Substitutions in an antibody Fv against a DUF6898 domain-containing protein

A glutamate on a β-strand, with a leucine and a methionine nearby, marked the site addressed here on the DUF6898 domain-containing protein of Ferruginivarius sediminum. The binder was an antibody Fv. All structures and binding effects below were computed, and none was measured.

Target sequence: MREDRVIIEFLPQGRFVKVSAMDPQTLTEVTIVGDAARGEEQLKRAALNKLRYVLERDGGGRGPARGSGGGK

Starting Fv: VH: QVQLQESGPGLVKPSETLSLTCTVSGYSDILGAIWGWIRQPPGKGLEWIGSIYGSELINYNPSLKTRVTISVDTSKNQFSLKLSSVTAADTAVYYCARVLSEQFGDVDRRRGAFDIWGQGTMVTVSS VL: QSALTQPPSASGSPGQSVTISCTGTSSNIGGSNFVSWYQQHPGKAPKLMIYEVSKRLSGVPDRFSGSKSGNTASLTVSGLQAEDEADYYCSSYLGRLNFVFGGGTKLTVL

Co-folded model of the target and the binder:
Amino acid sequence: MREDRVIIEFLPQGRFVKVSAMDPQTLTEVTIVGDAARGEEQLKRAALNKLRYVLERDGGGRGPARGSGGGK
Amino acid sequence: QVQLQESGPGLVKPSETLSLTCTVSGYSDILGAIWGWIRQPPGKGLEWIGSIYGSELINYNPSLKTRVTISVDTSKNQFSLKLSSVTAADTAVYYCARVLSEQFGDVDRRRGAFDIWGQGTMVTVSS
Amino acid sequence: QSALTQPPSASGSPGQSVTISCTGTSSNIGGSNFVSWYQQHPGKAPKLMIYEVSKRLSGVPDRFSGSKSGNTASLTVSGLQAEDEADYYCSSYLGRLNFVFGGGTKLTVL
């Protein structure tokens, strides 16, 4: 996963914020809900960590630049 | 049931801006999906115009890039297309569409294809 | 001048099989898992039939099948029926929200 290409979106929901991380190569997206008081960098890192976990569990991405790599 | 409906003027004068809106019903998370605009000149094939995801990721067909703007209005559950400086070559049926999504809880896997399309709207560029 | 090349037309008789090709490069077909096929009847919006090379969308008859070999993707329509007469487009997702369509193939059922 190339973290510099991951799209991070923040959606405020009162005291909470919904944070999405989407890998444009594999078109895989994860969402977390965090406390709005935690600051954006901590929330971004949590979303990126979840995306990396999901991508590694599922055997890598599907897309032109990543190939069909499995399990890695 | 998710439905897409294109709207906007059917006739646009040369050199003006073509402006279309896609209204999304049955789906409230407009920033959470990938939306596209595709056009088809009469008797011709499909041409991808551009796509948008969230507020940050937008990409356009290189042949149109200097004239195209795609945007989202979350308050109206709509996304829009503007194409500036139109000519007769921009006469086409314009479609909005959504990328196929397989969502499992807080994980979404998109399948790189448009599964839901509007009915299309004809835009004619003529004096 | 589509980046994906399809034959302009194809034909077959009822009950036969027809294969429509979609030829590109290693970057848009050969190395891509995101190849799809659309059917379009006159005056209608395109309808997604096949995604991810070979997966049928729910409700699509199993006589529609997709495959890929090298830089060529193929749509095969077996047991050809009159309602299969339509235009067919291949498409590929190129990464970063970038899509491309083939030039289209008019399938005639004789």

Residues are numbered sequentially along each chain, rather than by an antibody convention. Binder residues are labelled heavy or light, and all others belong to the target. In the starting model, CDR-H3 formed backbone hydrogen bonds with the strand carrying L27, E29 and T31, and reached the helix bearing K50, V54 and D58. CDR-H2 lay against I7, E9 and M22, while the light chain met the loops around P24 and R62. Each design was compared with its parent, the best design up to that point.

1. The substitution light G31->V, in CDR-L1, was predicted to be tolerated, with little change in binding. The glycine had only grazed target G63 and P64, and the valine made no consistent contact. This position seemed to lie at the margin of the interface, where a hydrophobic side chain had little to bury. The starting Fv remained the parent.

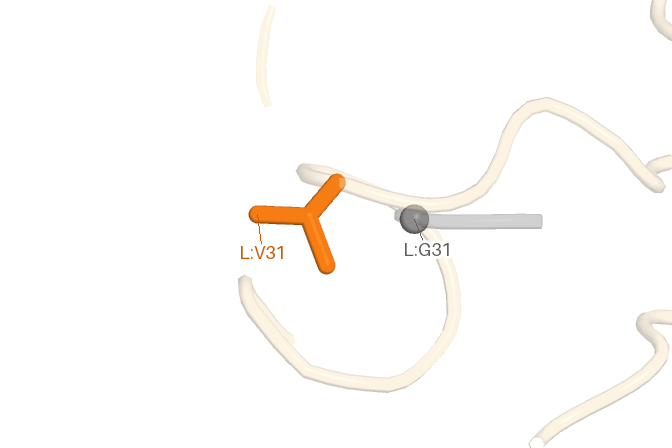
Light G31->V, with the old side chain in gray and the new in orange; target residues are blue in the close-ups, but none is near enough to appear here. Throughout, dashed lines are the polar contacts of just the one model drawn; the text counts only contacts that most of the models share.

2. With heavy G54->Q and heavy D108->R together, the design was predicted to bind more tightly. In CDR-H2, the glutamine packed against target E9, which the glycine had scarcely reached. In CDR-H3, the aspartate had held a negative charge close to target E29. The arginine removed that pairing, kept the backbone hydrogen bond to E29 and packed against it. The pose shifted, bringing light R96 against R5, while heavy R110 stopped packing on E29 and light N33 on R62. Added contact and reduced repulsion were both plausible causes, and their shares could not be separated. This design became the parent.

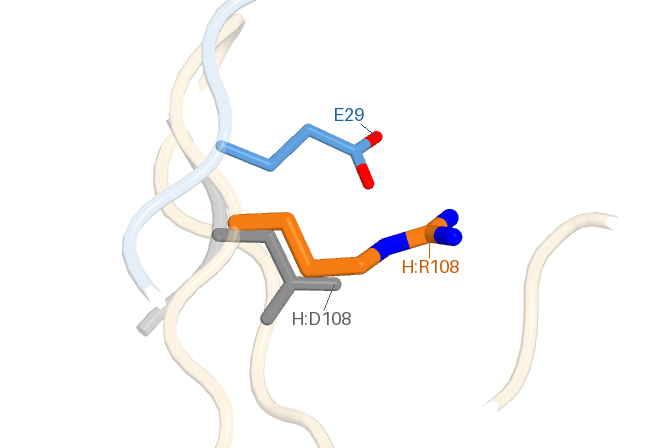
Heavy D108->R beside target E29.

3. Combining light F34->L with light G95->V was predicted to be severely damaging. The phenylalanine in CDR-L1 had rested on target T26 and L27, whereas the smaller leucine reached only T26. The valine in CDR-L3, like the glycine, just brushed P24 and Q25. In the shifted pose, heavy R109 gained contact with T28, but heavy Y53 left I7 and heavy R108 no longer packed on E29. Either substitution might have unsettled the interface, and neither was kept.

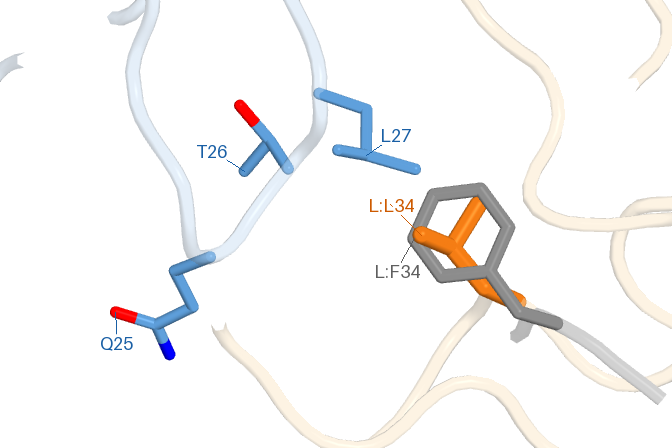
Light F34->L near target Q25, T26 and L27.

4. Heavy Y53->F made the Fv more likely to bind, by the model. The tyrosine in CDR-H2 had packed on target I7 and M22 and hydrogen-bonded to E29. Phenylalanine preserved both nonpolar contacts and gave up the bond, and heavy R108 also ceased packing on E29. The ring therefore appeared to be the useful part of the residue. A partly buried hydroxyl must shed water, and its hydrogen bond may not have repaid that cost. The substitution was carried forward.

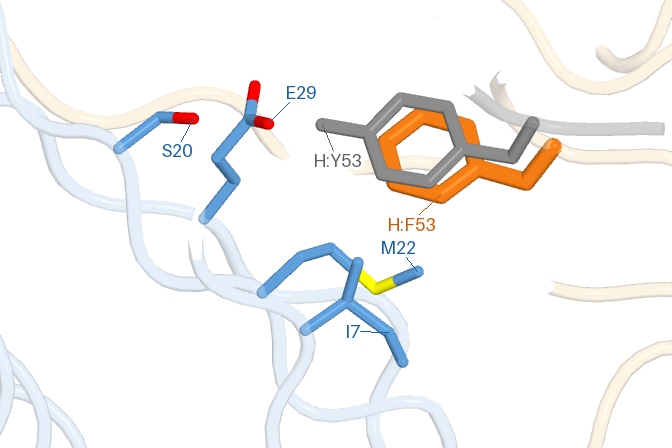
Heavy Y53->F among target I7, S20, M22 and E29.

5. The design carrying heavy R110->L was predicted to bind much more weakly. This CDR-H3 arginine had formed a backbone hydrogen bond with target L27, packed against the same residue and made a salt bridge to E29. With leucine, the Fv adopted a different pose, in which the new residue lay on I7 and bonded to the backbone of I8. The arginine's combination of a long aliphatic stem and a charged tip probably helped hold the loop in register, so the parent was retained.

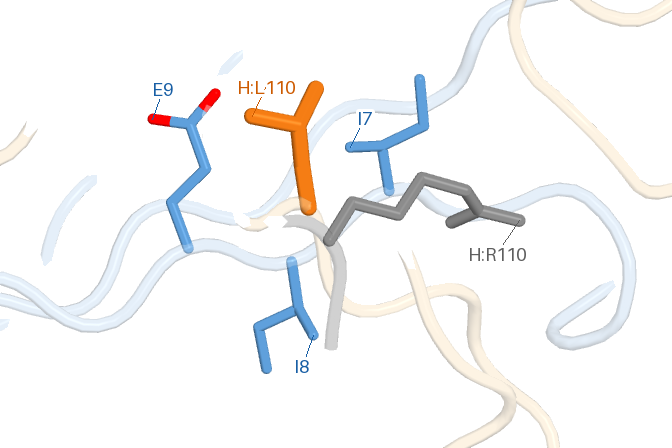
Heavy R110->L with target I7, I8 and E9, the parent laid onto the new pose.

6. For light G95->Q, the model indicated a far lower likelihood of binding. The glycine had made only glancing contact with target P24 and Q25, and the glutamine found no steady partner. The pose shifted, and neighbouring light R96 lost its packing on R5. So small a change in contacts did not fully explain the result, although CDR-L3 may have had little room for a long side chain here. The substitution was discarded.

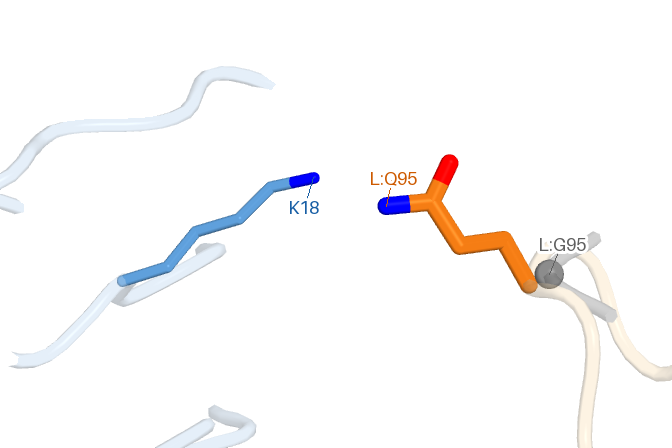
Light G95->Q with target K18, the parent laid onto the new pose.

7. Heavy V107->F was predicted to be highly damaging. The valine in CDR-H3 had packed on V54 of the target helix, and the phenylalanine touched both V54 and D58. Heavy Q54 gained a hydrogen bond to E9, while heavy D106 gained packing on K50 but lost its backbone hydrogen bond to T31. More contact thus did not mean a better design. A large nonpolar ring may have fitted poorly between the strand and the charged face of the helix. The parent kept its valine.

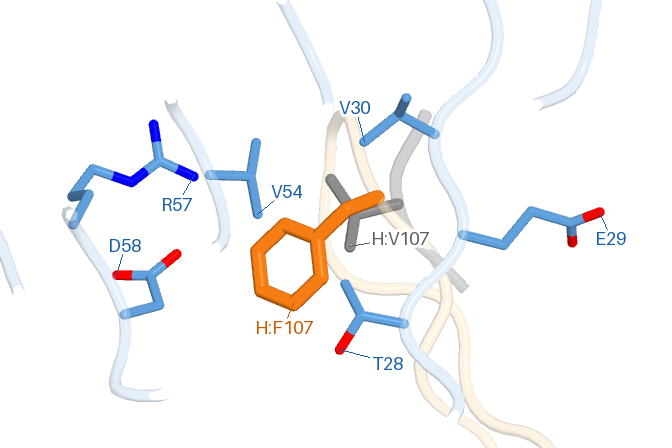
Heavy V107->F with target T28, E29, V30, V54, R57 and D58.

8. After heavy R108->L, the Fv was much less likely to bind, by the model. The arginine had formed a backbone hydrogen bond with target E29, but the variant could not be placed reliably, leaving no new contacts to interpret. Leucine can make the same backbone bond, which suggested that the side chain mattered too. Both aspartate and arginine had supported a pose, so the position may have needed a polar residue. Leucine was rejected.

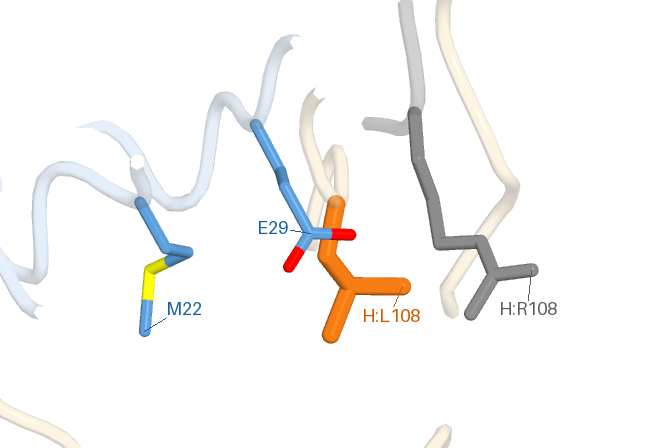
Heavy R108->L with target M22 and E29, the variant laid onto the parent's pose.

9. The substitution heavy G112->Y, also in CDR-H3, was predicted to weaken binding greatly. The glycine had only skimmed target L27, and the tyrosine variant gave no trustworthy complex. Glycine takes up little space and allows backbone angles that other residues disfavor, so crowding or a distorted loop could have been responsible. The parent was unchanged.

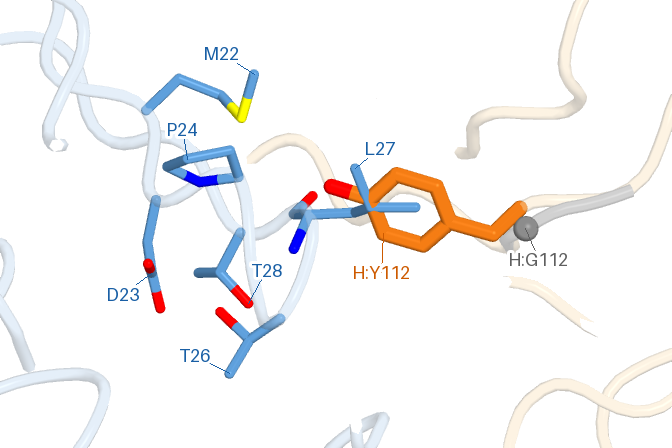
Heavy G112->Y with target M22, D23, P24, T26, L27 and T28, the variant laid onto the parent's pose.

10. Heavy V107->H was predicted to bind about as well as the parent. Histidine kept the valine's contact with target V54 and added T28. As the pose shifted, heavy D106 exchanged its salt bridge with K50 for one with R57 and lost its backbone bond to T31. That bond had also been lost in design 7, so its absence alone could not explain the penalty for phenylalanine. A smaller, more polar ring was apparently easier to accommodate, but it offered no advantage and valine stayed.

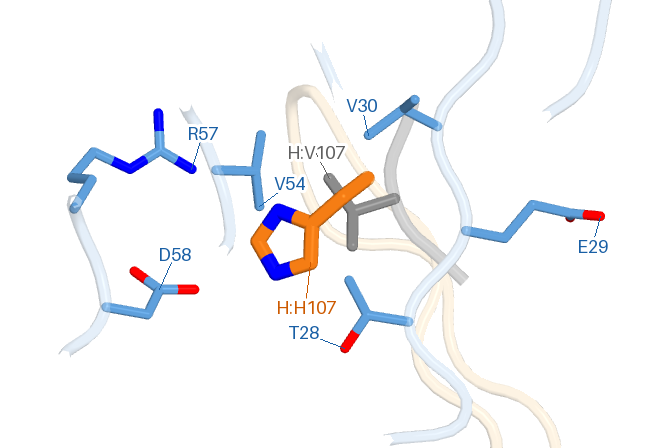
Heavy V107->H with target T28, E29, V30, V54, R57 and D58.

11. In CDR-H1, heavy I34->L was predicted to be advantageous. Isoleucine had hardly reached target L27, whereas leucine packed against it, with no other contact changing. The two residues are isomers, but leucine branches one carbon farther from the backbone. The gain therefore probably came from a better fit of shape to this hydrophobic spot. This design became the parent.

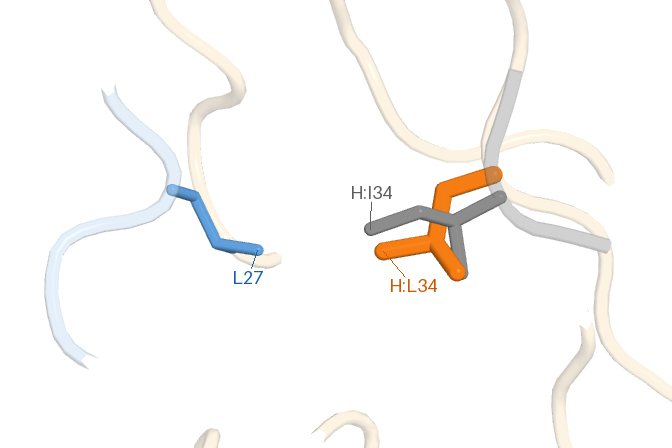
Heavy I34->L beside target L27.

12. Light G95->S left predicted binding essentially unchanged. Serine, like glycine, lay just within reach of target P24 and Q25. Taken with the glutamine of design 6, this suggested that a small side chain fitted where a larger one did not. The valine of design 3 was consistent with that reading, although it had not been tested alone. Glycine was retained.

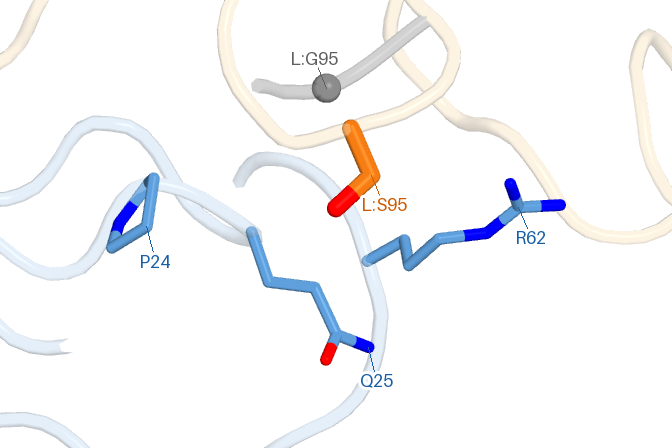
Light G95->S near target P24, Q25 and R62.

13. When heavy D106->N was paired with light Y93->N, the Fv was predicted to bind far more weakly. Heavy N106 kept the backbone hydrogen bond to target T31 but, being uncharged, lost the salt bridge to K50. In CDR-L3, the tyrosine had packed on L27 and hydrogen-bonded to the backbone of P24, whereas the short asparagine merely grazed L27. Heavy F53 also lost contact with I7. The penalty could not be assigned to either substitution, and both were dropped.

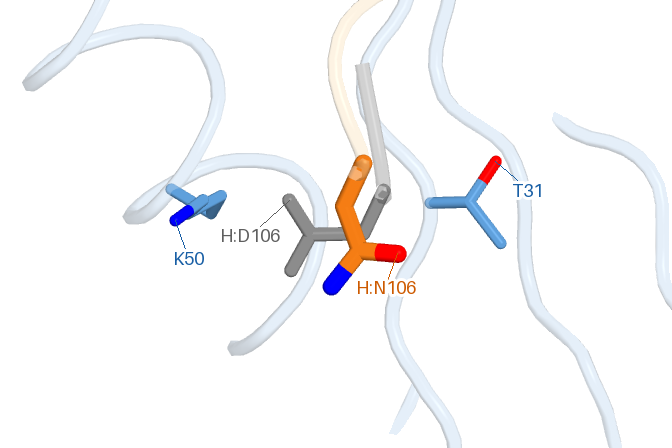
Heavy D106->N with target T31 and K50.

14. The charge reversal light R96->D gave a design predicted to bind more tightly. The arginine in CDR-L3 had packed against target R5, placing two positive charges together. Aspartate formed a salt bridge with R5 instead, preserved the backbone hydrogen bond to P24 and added a hydrogen bond to Q25. Turning repulsion into attraction was the likely source of the gain, and the design became the parent.

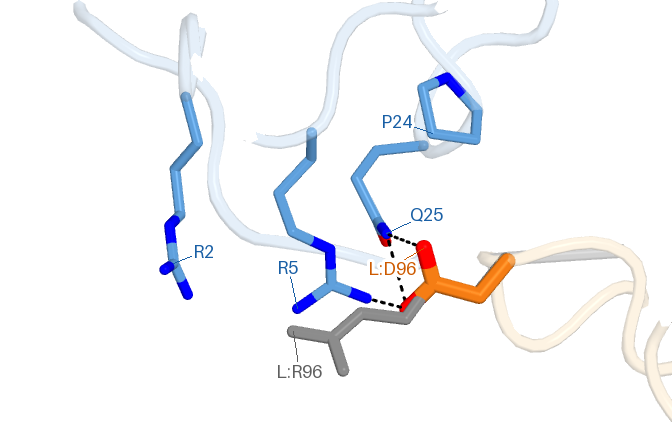
Light R96->D with target R2, R5, P24 and Q25.

15. Heavy L57->M and heavy R109->Q were together predicted to be tolerated, with no clear gain. Methionine packed on target I7 as leucine had. The arginine had formed a salt bridge with D58 while lying near the like charge of R57. Glutamine gave up both and turned toward the strand, hydrogen-bonding to T28 and the backbone of T26 and L27, and packing on T28. Light F34 also gained packing on L27. These changes may have balanced one another, and the parent was kept.

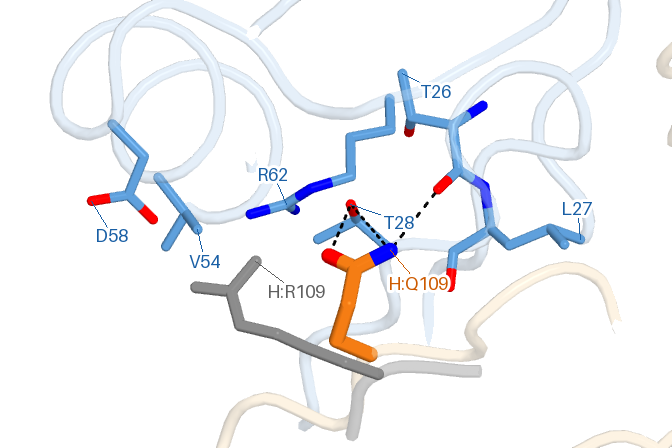
Heavy R109->Q with target T26, L27, T28, V54, D58 and R62.

The best Fv was design 14, which carried heavy I34->L, Y53->F, G54->Q and D108->R, together with light R96->D. It was predicted to bind far more tightly than the starting Fv, and its interface was modelled with confidence.

Final Fv: VH: QVQLQESGPGLVKPSETLSLTCTVSGYSDILGALWGWIRQPPGKGLEWIGSIFQSELINYNPSLKTRVTISVDTSKNQFSLKLSSVTAADTAVYYCARVLSEQFGDVRRRRGAFDIWGQGTMVTVSS VL: QSALTQPPSASGSPGQSVTISCTGTSSNIGGSNFVSWYQQHPGKAPKLMIYEVSKRLSGVPDRFSGSKSGNTASLTVSGLQAEDEADYYCSSYLGDLNFVFGGGTKLTVL

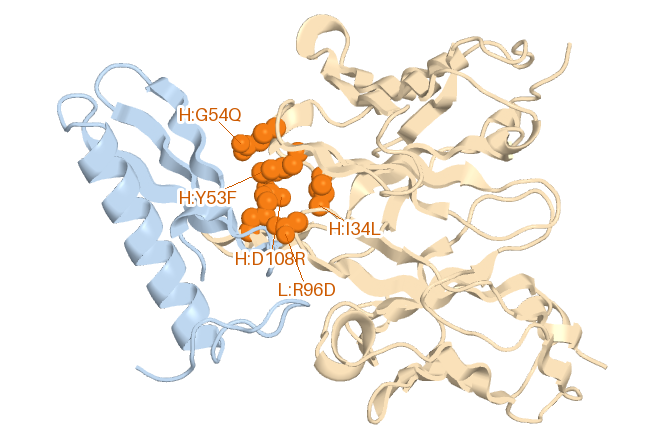
The final complex, with the target in pale blue, the binder in pale orange and the side chains that differ from the start as orange spheres.

Overall, the predictions favored a CDR-H3 paired backbone to backbone with target L27, E29 and T31, with arginine at heavy 110 bridging to E29 and a polar residue, arginine in the best design, at heavy 108. They favored close nonpolar packing around that strand: leucine at heavy 34 on L27, phenylalanine at heavy 53 on I7 and M22, and valine or a modest polar ring at heavy 107 on V54. Target R5 was best met by an acid at light 96. Heavy Q54 on E9, heavy D106 near K50 and the aromatic light F34 and Y93 also belonged to the preferred interface, though none was tested alone. The model disfavored leucine at heavy 108 or 110, phenylalanine at heavy 107, a positive charge facing R5, and bulky replacements for the glycines at heavy 112 and light 95.